Side-chain swaps in a minibinder against a DUF427 protein

The target is a DUF427 domain-containing protein from Alcanivoracaceae.

Target sequence: MKAIWRGQVIAQSNQTIVLGGHHYFPRATVDERFLVKTSLSGQHRLAGPLYYFDLHSPDGGTLANGAWHAPEAPGELAILADHIAFEASVQVTS

Starting binder: GRDRFRYIFTEAEFERFERALGREVSYEERPIYRANGDRLYLVTFLTDDPDALDRRIEAALAQ

All the structures and outcomes here are computed, and none comes from an experiment.

1. We begin with D38Q, in the binder's third strand, a swap predicted to boost binding. D38 has no lasting contact with the target, while Q38 just grazes target L46. So light a touch explains little, though shedding a charge near a hydrophobic residue may help. This variant becomes the template, the best design so far, on which we build and against which we compare.

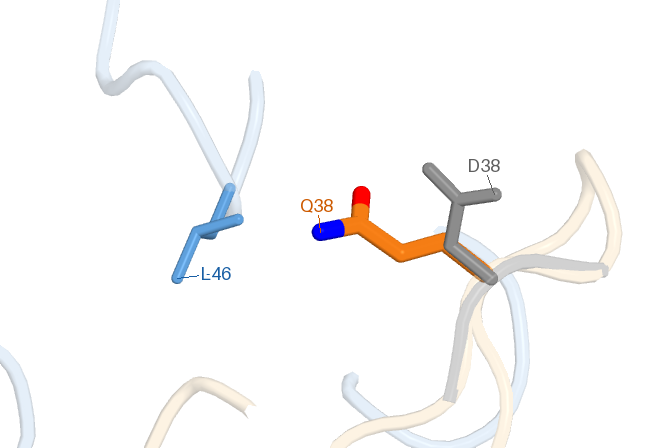
D38Q beside target L46, with the old side chain gray, the new one orange and target residues blue. The close-ups each come from a single predicted structure, whose polar contacts are dashed; the text counts only contacts that most of the models share.

2. In the first strand, D3H is predicted to diminish binding sharply. Histidine still rests against target N14 and adds a hydrogen bond to it, while binder R4 pairs with the N14 backbone and binder F5 meets target H23. These apparent gains do not explain the result. The template stays.

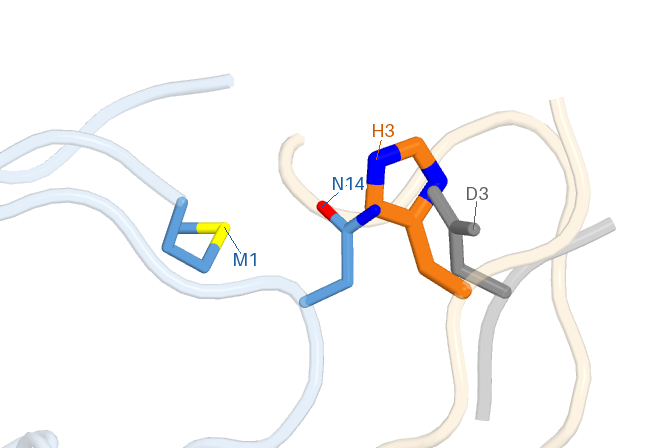
D3H with target M1 and N14.

3. I32V trims a second-strand side chain, and predicted binding is greatly diminished. I32 lies against target E76, which valine scarcely reaches. Binder R30 loses its salt bridge to E76, and binder Y33 its backbone pairing with it. The longer side chain may help hold this cluster together, and we keep it.

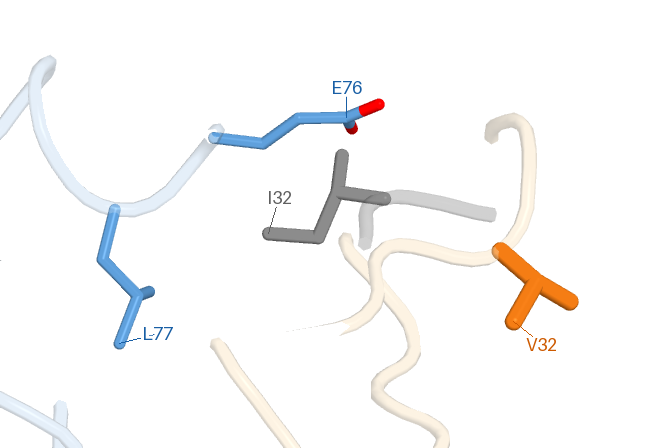
I32V with target E76 and L77.

4. Back in the first strand, Y7Q is expected to diminish binding severely. Both side chains touch target V18, but a polar amide probably covers that hydrophobic residue less well than an aromatic ring. Binder F5 also shifts from target M1 to V18 and H23, and binder L40 loses target L46. Y7 stays.

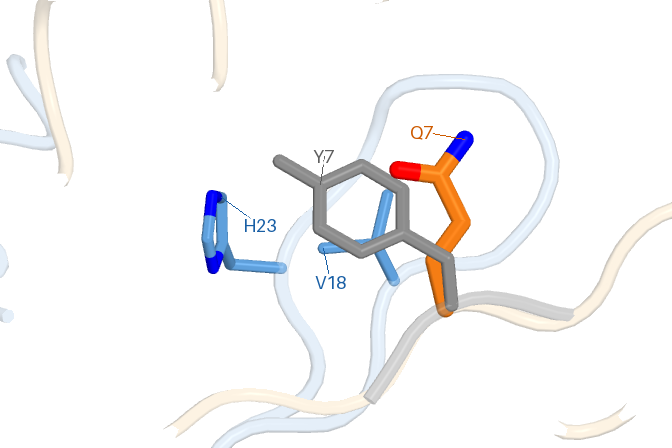
Y7Q with target V18 and H23.

5. The second-strand swap R34A leaves predicted binding essentially unchanged. Arginine's hydrogen bond to the target R45 backbone goes, and its contact with target L46 fades. Meanwhile binder A35 reaches target P74 and binder Q38 bonds to target R45, which may compensate. The swap is not carried forward.

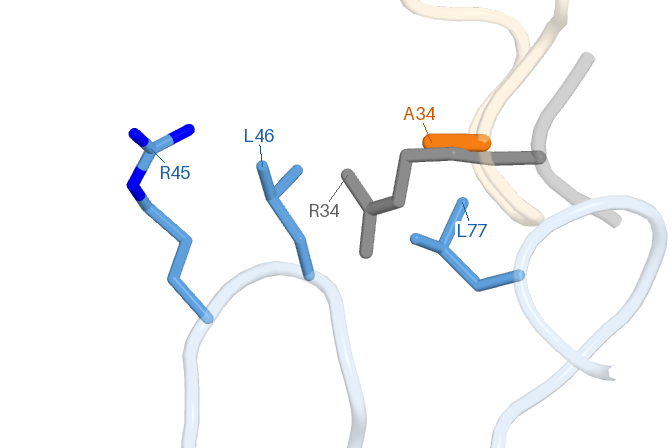
R34A with target R45, L46 and L77.

6. This variant combines F5M, I32V and, in the second helix, P50V, and it is predicted to diminish binding steeply. Binder M5 keeps target M1, and V32 this time keeps target E76. V50 touches M1 but gives up proline's contact with target S94. We cannot apportion the damage, although I32V was already costly alone. The template stands.

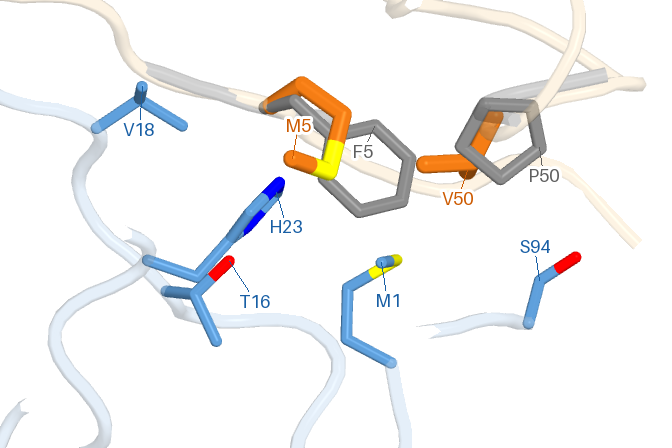
F5M and P50V with target M1, T16, V18, H23 and S94.

7. Taken alone, P50V diminishes predicted binding. Proline touches both ends of the target chain, M1 and S94, whereas valine holds only M1, and binder F5 slips from M1 to target V18. Proline's compact, rigid ring may fit this junction better, so it remains.

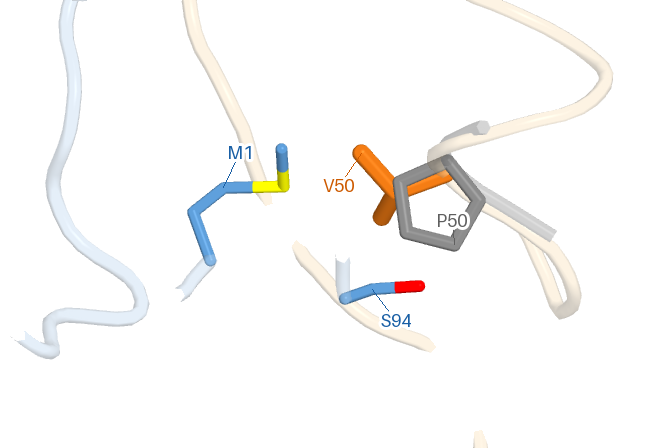
P50V with target M1 and S94.

8. Further along that helix, D54S is predicted to diminish binding greatly. Aspartate forms a hydrogen bond with target H23, which the shorter, neutral serine only brushes. The carboxylate's reach, and perhaps its charge, seem to matter. We keep D54.

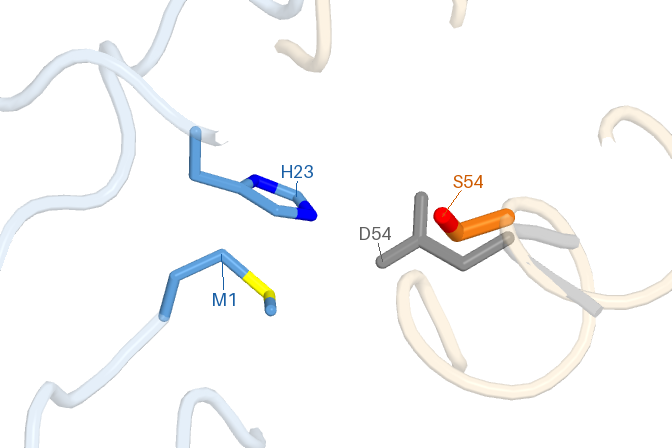
D54S with target M1 and H23.

9. Together, D3H, F5I and the loop swap N36Q give a large predicted boost to binding. Binder H3 now touches and hydrogen-bonds to target M1 and N14. I5 sits lightly where phenylalanine leaned on M1, and position 36 still has no stable contact. The binder backbone gains hydrogen bonds, from R2 and R4 to target N14 and from R6 to target T16. Since D3H alone was harmful, perhaps the smaller residue at 5 makes room for histidine and lets the strand settle, but no single swap can take the credit. All three enter the template.

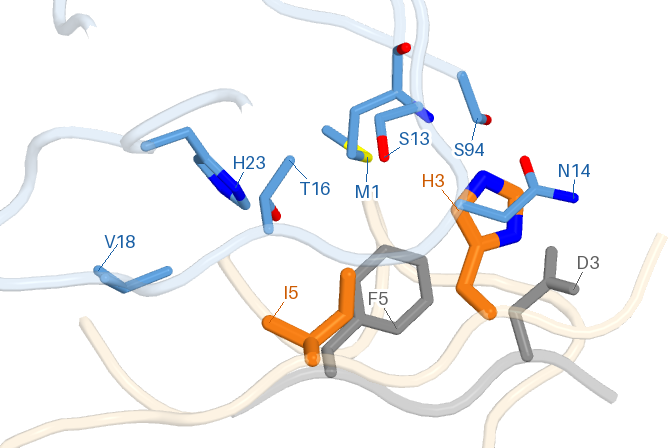
D3H and F5I with target M1, S13, N14, T16, V18, H23 and S94.

10. With R2K, P50L and D51E, computed binding is heavily diminished. The binder's loop position 2 loses its backbone bond to target N14. L50 trades target S94 for N14, while E51 still bonds to target T93 and S94. Binder H3 loses its hold on target M1, possibly displaced by the leucine, though the swaps are not separated here. None is kept.

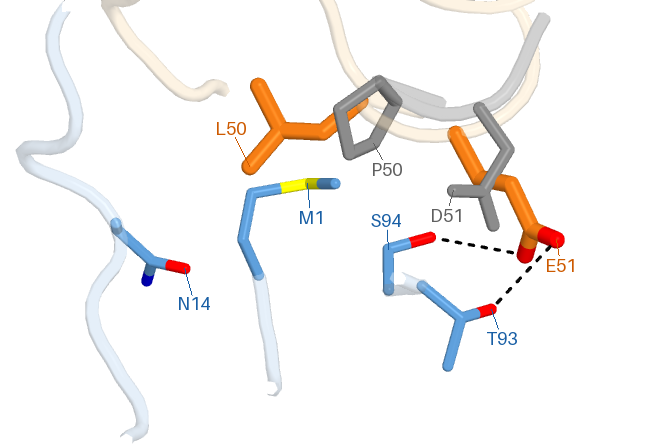
D51E and P50L with target M1, N14, T93 and S94.

11. R34G removes a second-strand side chain and is predicted to boost binding. In this template arginine no longer has a stable target contact, and glycine merely skims target P74. But binder Y33 regains its backbone pairing with target E76, and binder A35 settles against P74. Alanine, in an earlier template, lost that pairing, so glycine's backbone freedom may be what helps. G34 is carried forward.

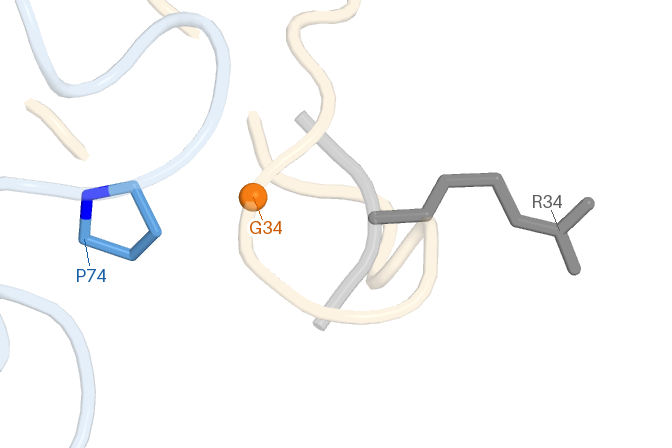
R34G near target P74, with the old binder laid onto the new pose.

12. I5V makes no appreciable difference to predicted binding. Isoleucine lightly touches target M1, N14, T16, V18 and H23, and valine still brushes the last three. This first-strand position appears to tolerate either modest, branched side chain. The template retains I5.

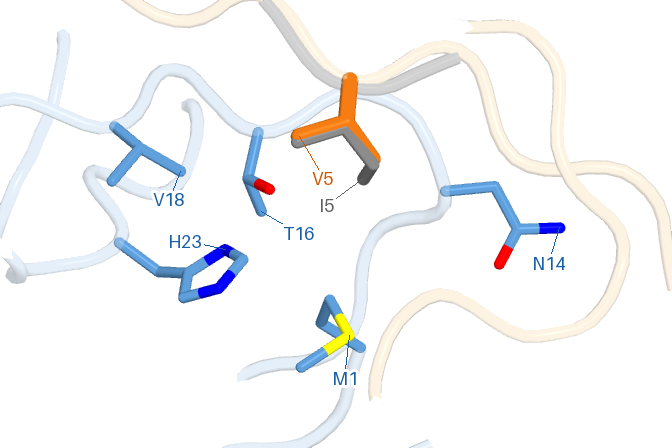
I5V with target M1, N14, T16, V18 and H23.

13. Predicted binding holds level with D51E alone. The longer acid keeps hydrogen bonds and close contact with target T93 and S94, losing only the bond to the S94 backbone. This suggests that the drop in variant 10 owes more to the other swaps. D51 stays.

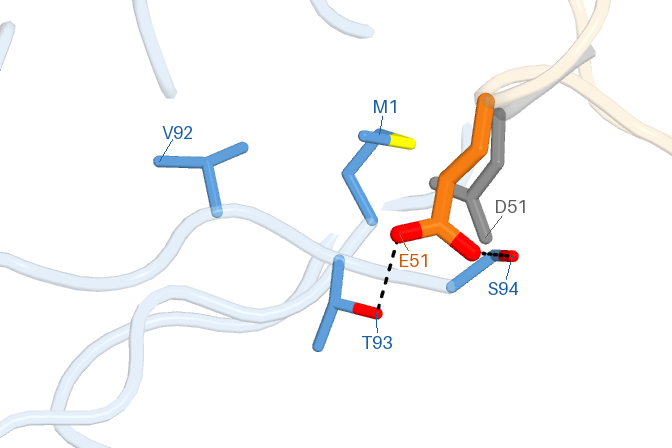
D51E with target M1, V92, T93 and S94.

14. P50R is expected to diminish binding. Arginine keeps target M1 and bonds to target N14 but leaves target S94, while binder H3 loses its hydrogen bonds to both M1 and N14. Like valine and leucine, it lacks proline's S94 contact, and it may also compete with H3. We keep proline.

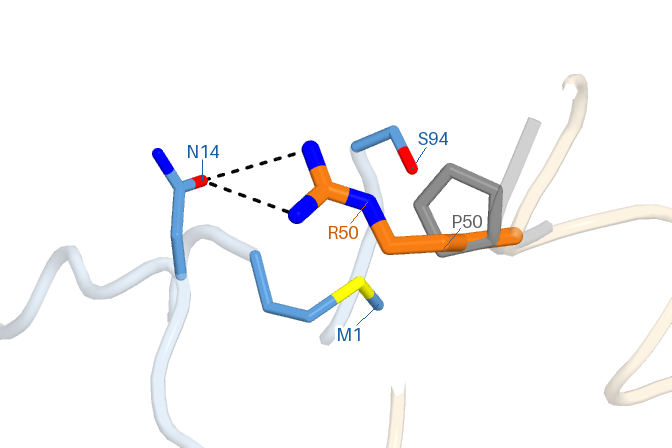
P50R with target M1, N14 and S94.

15. In the second strand, I32P diminishes predicted binding drastically. Position 32 lets go of target E76, and binder R30's salt bridge and binder Y33's backbone bonds to E76 vanish too. Proline has a constrained backbone and no amide hydrogen, so it probably distorts the strand. The template is unchanged.

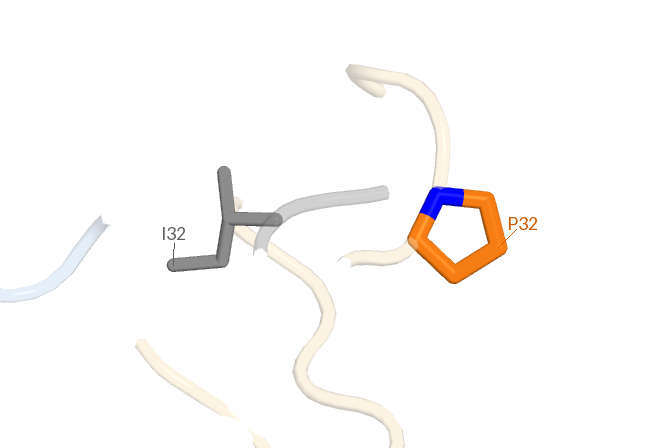
I32P, with the old binder laid onto the new pose.

16. I5Y returns a ring to the first strand and is predicted to diminish binding. Tyrosine engages target M1 and N14 more closely than isoleucine, even bonding to N14. Yet binder H3 loses M1, and binder R4 its backbone pairing with N14. This fits the idea that bulk here crowds its neighbours, and I5 stays.

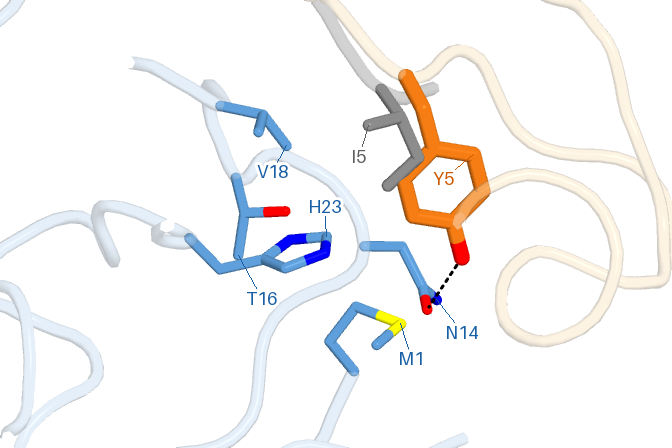
I5Y with target M1, N14, T16, V18 and H23.

17. The third-strand swap Q38V is predicted to leave binding much as it is. Glutamine only skims target R45 and L46, and valine makes no persistent contact. The gain in variant 1 may therefore reflect removing aspartate more than adding glutamine. We retain Q38.

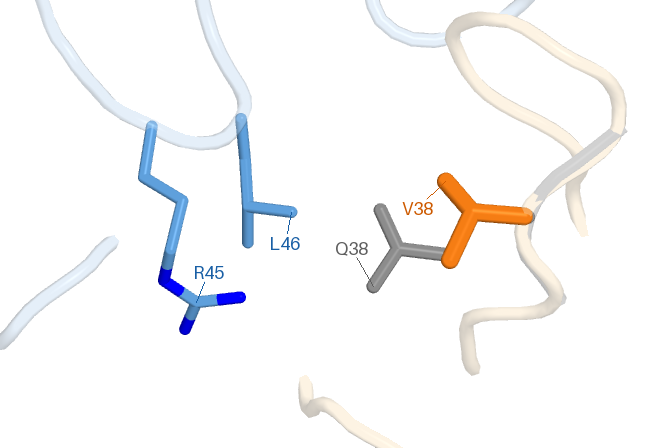
Q38V with target R45 and L46.

The best design overall is variant 11, carrying D3H, F5I, R34G, N36Q and D38Q. Together these swaps are predicted to boost binding greatly over the start, and the interface is modelled with confidence.

Final binder: GRHRIRYIFTEAEFERFERALGREVSYEERPIYGAQGQRLYLVTFLTDDPDALDRRIEAALAQ

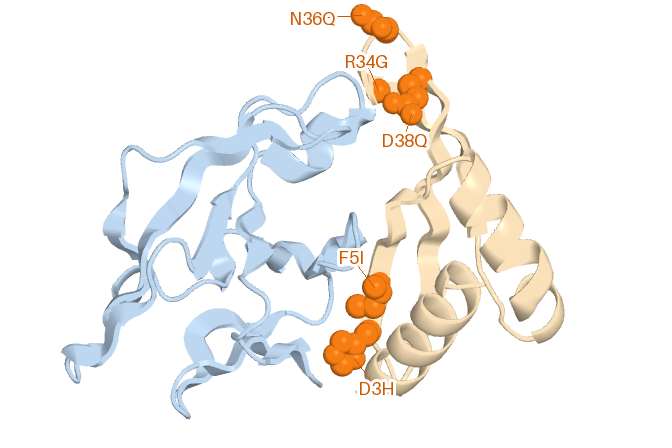
The final complex, with the target pale blue, the binder pale orange and side chains that differ from the start as orange spheres.

So what does this target want? The predictions favor a binder whose first strand pairs, through the backbones of R4, R6 and I8, with target N14, T16 and V18. Along that strand they favor aromatic Y7 over target V18, and H3 against target M1 and N14 when accompanied by a modest branched residue at 5. Binder I8, L40 and L42 cover target leucines and isoleucines, though no swap tests them.

Around target E76, the predictions favor the binder's R30 salt bridge, the full reach of I32 and backbone bonds from Y33, with glycine at 34 and an uncharged residue at 38. In the binder's second helix, they favor proline at 50 against the target's chain ends, either acid at 51 for target T93 and S94, and aspartate at 54 for target H23. They disfavor valine or proline at 32, glutamine at 7, serine at 54, and bulkier residues at 5 or 50 that make contacts at their neighbours' expense.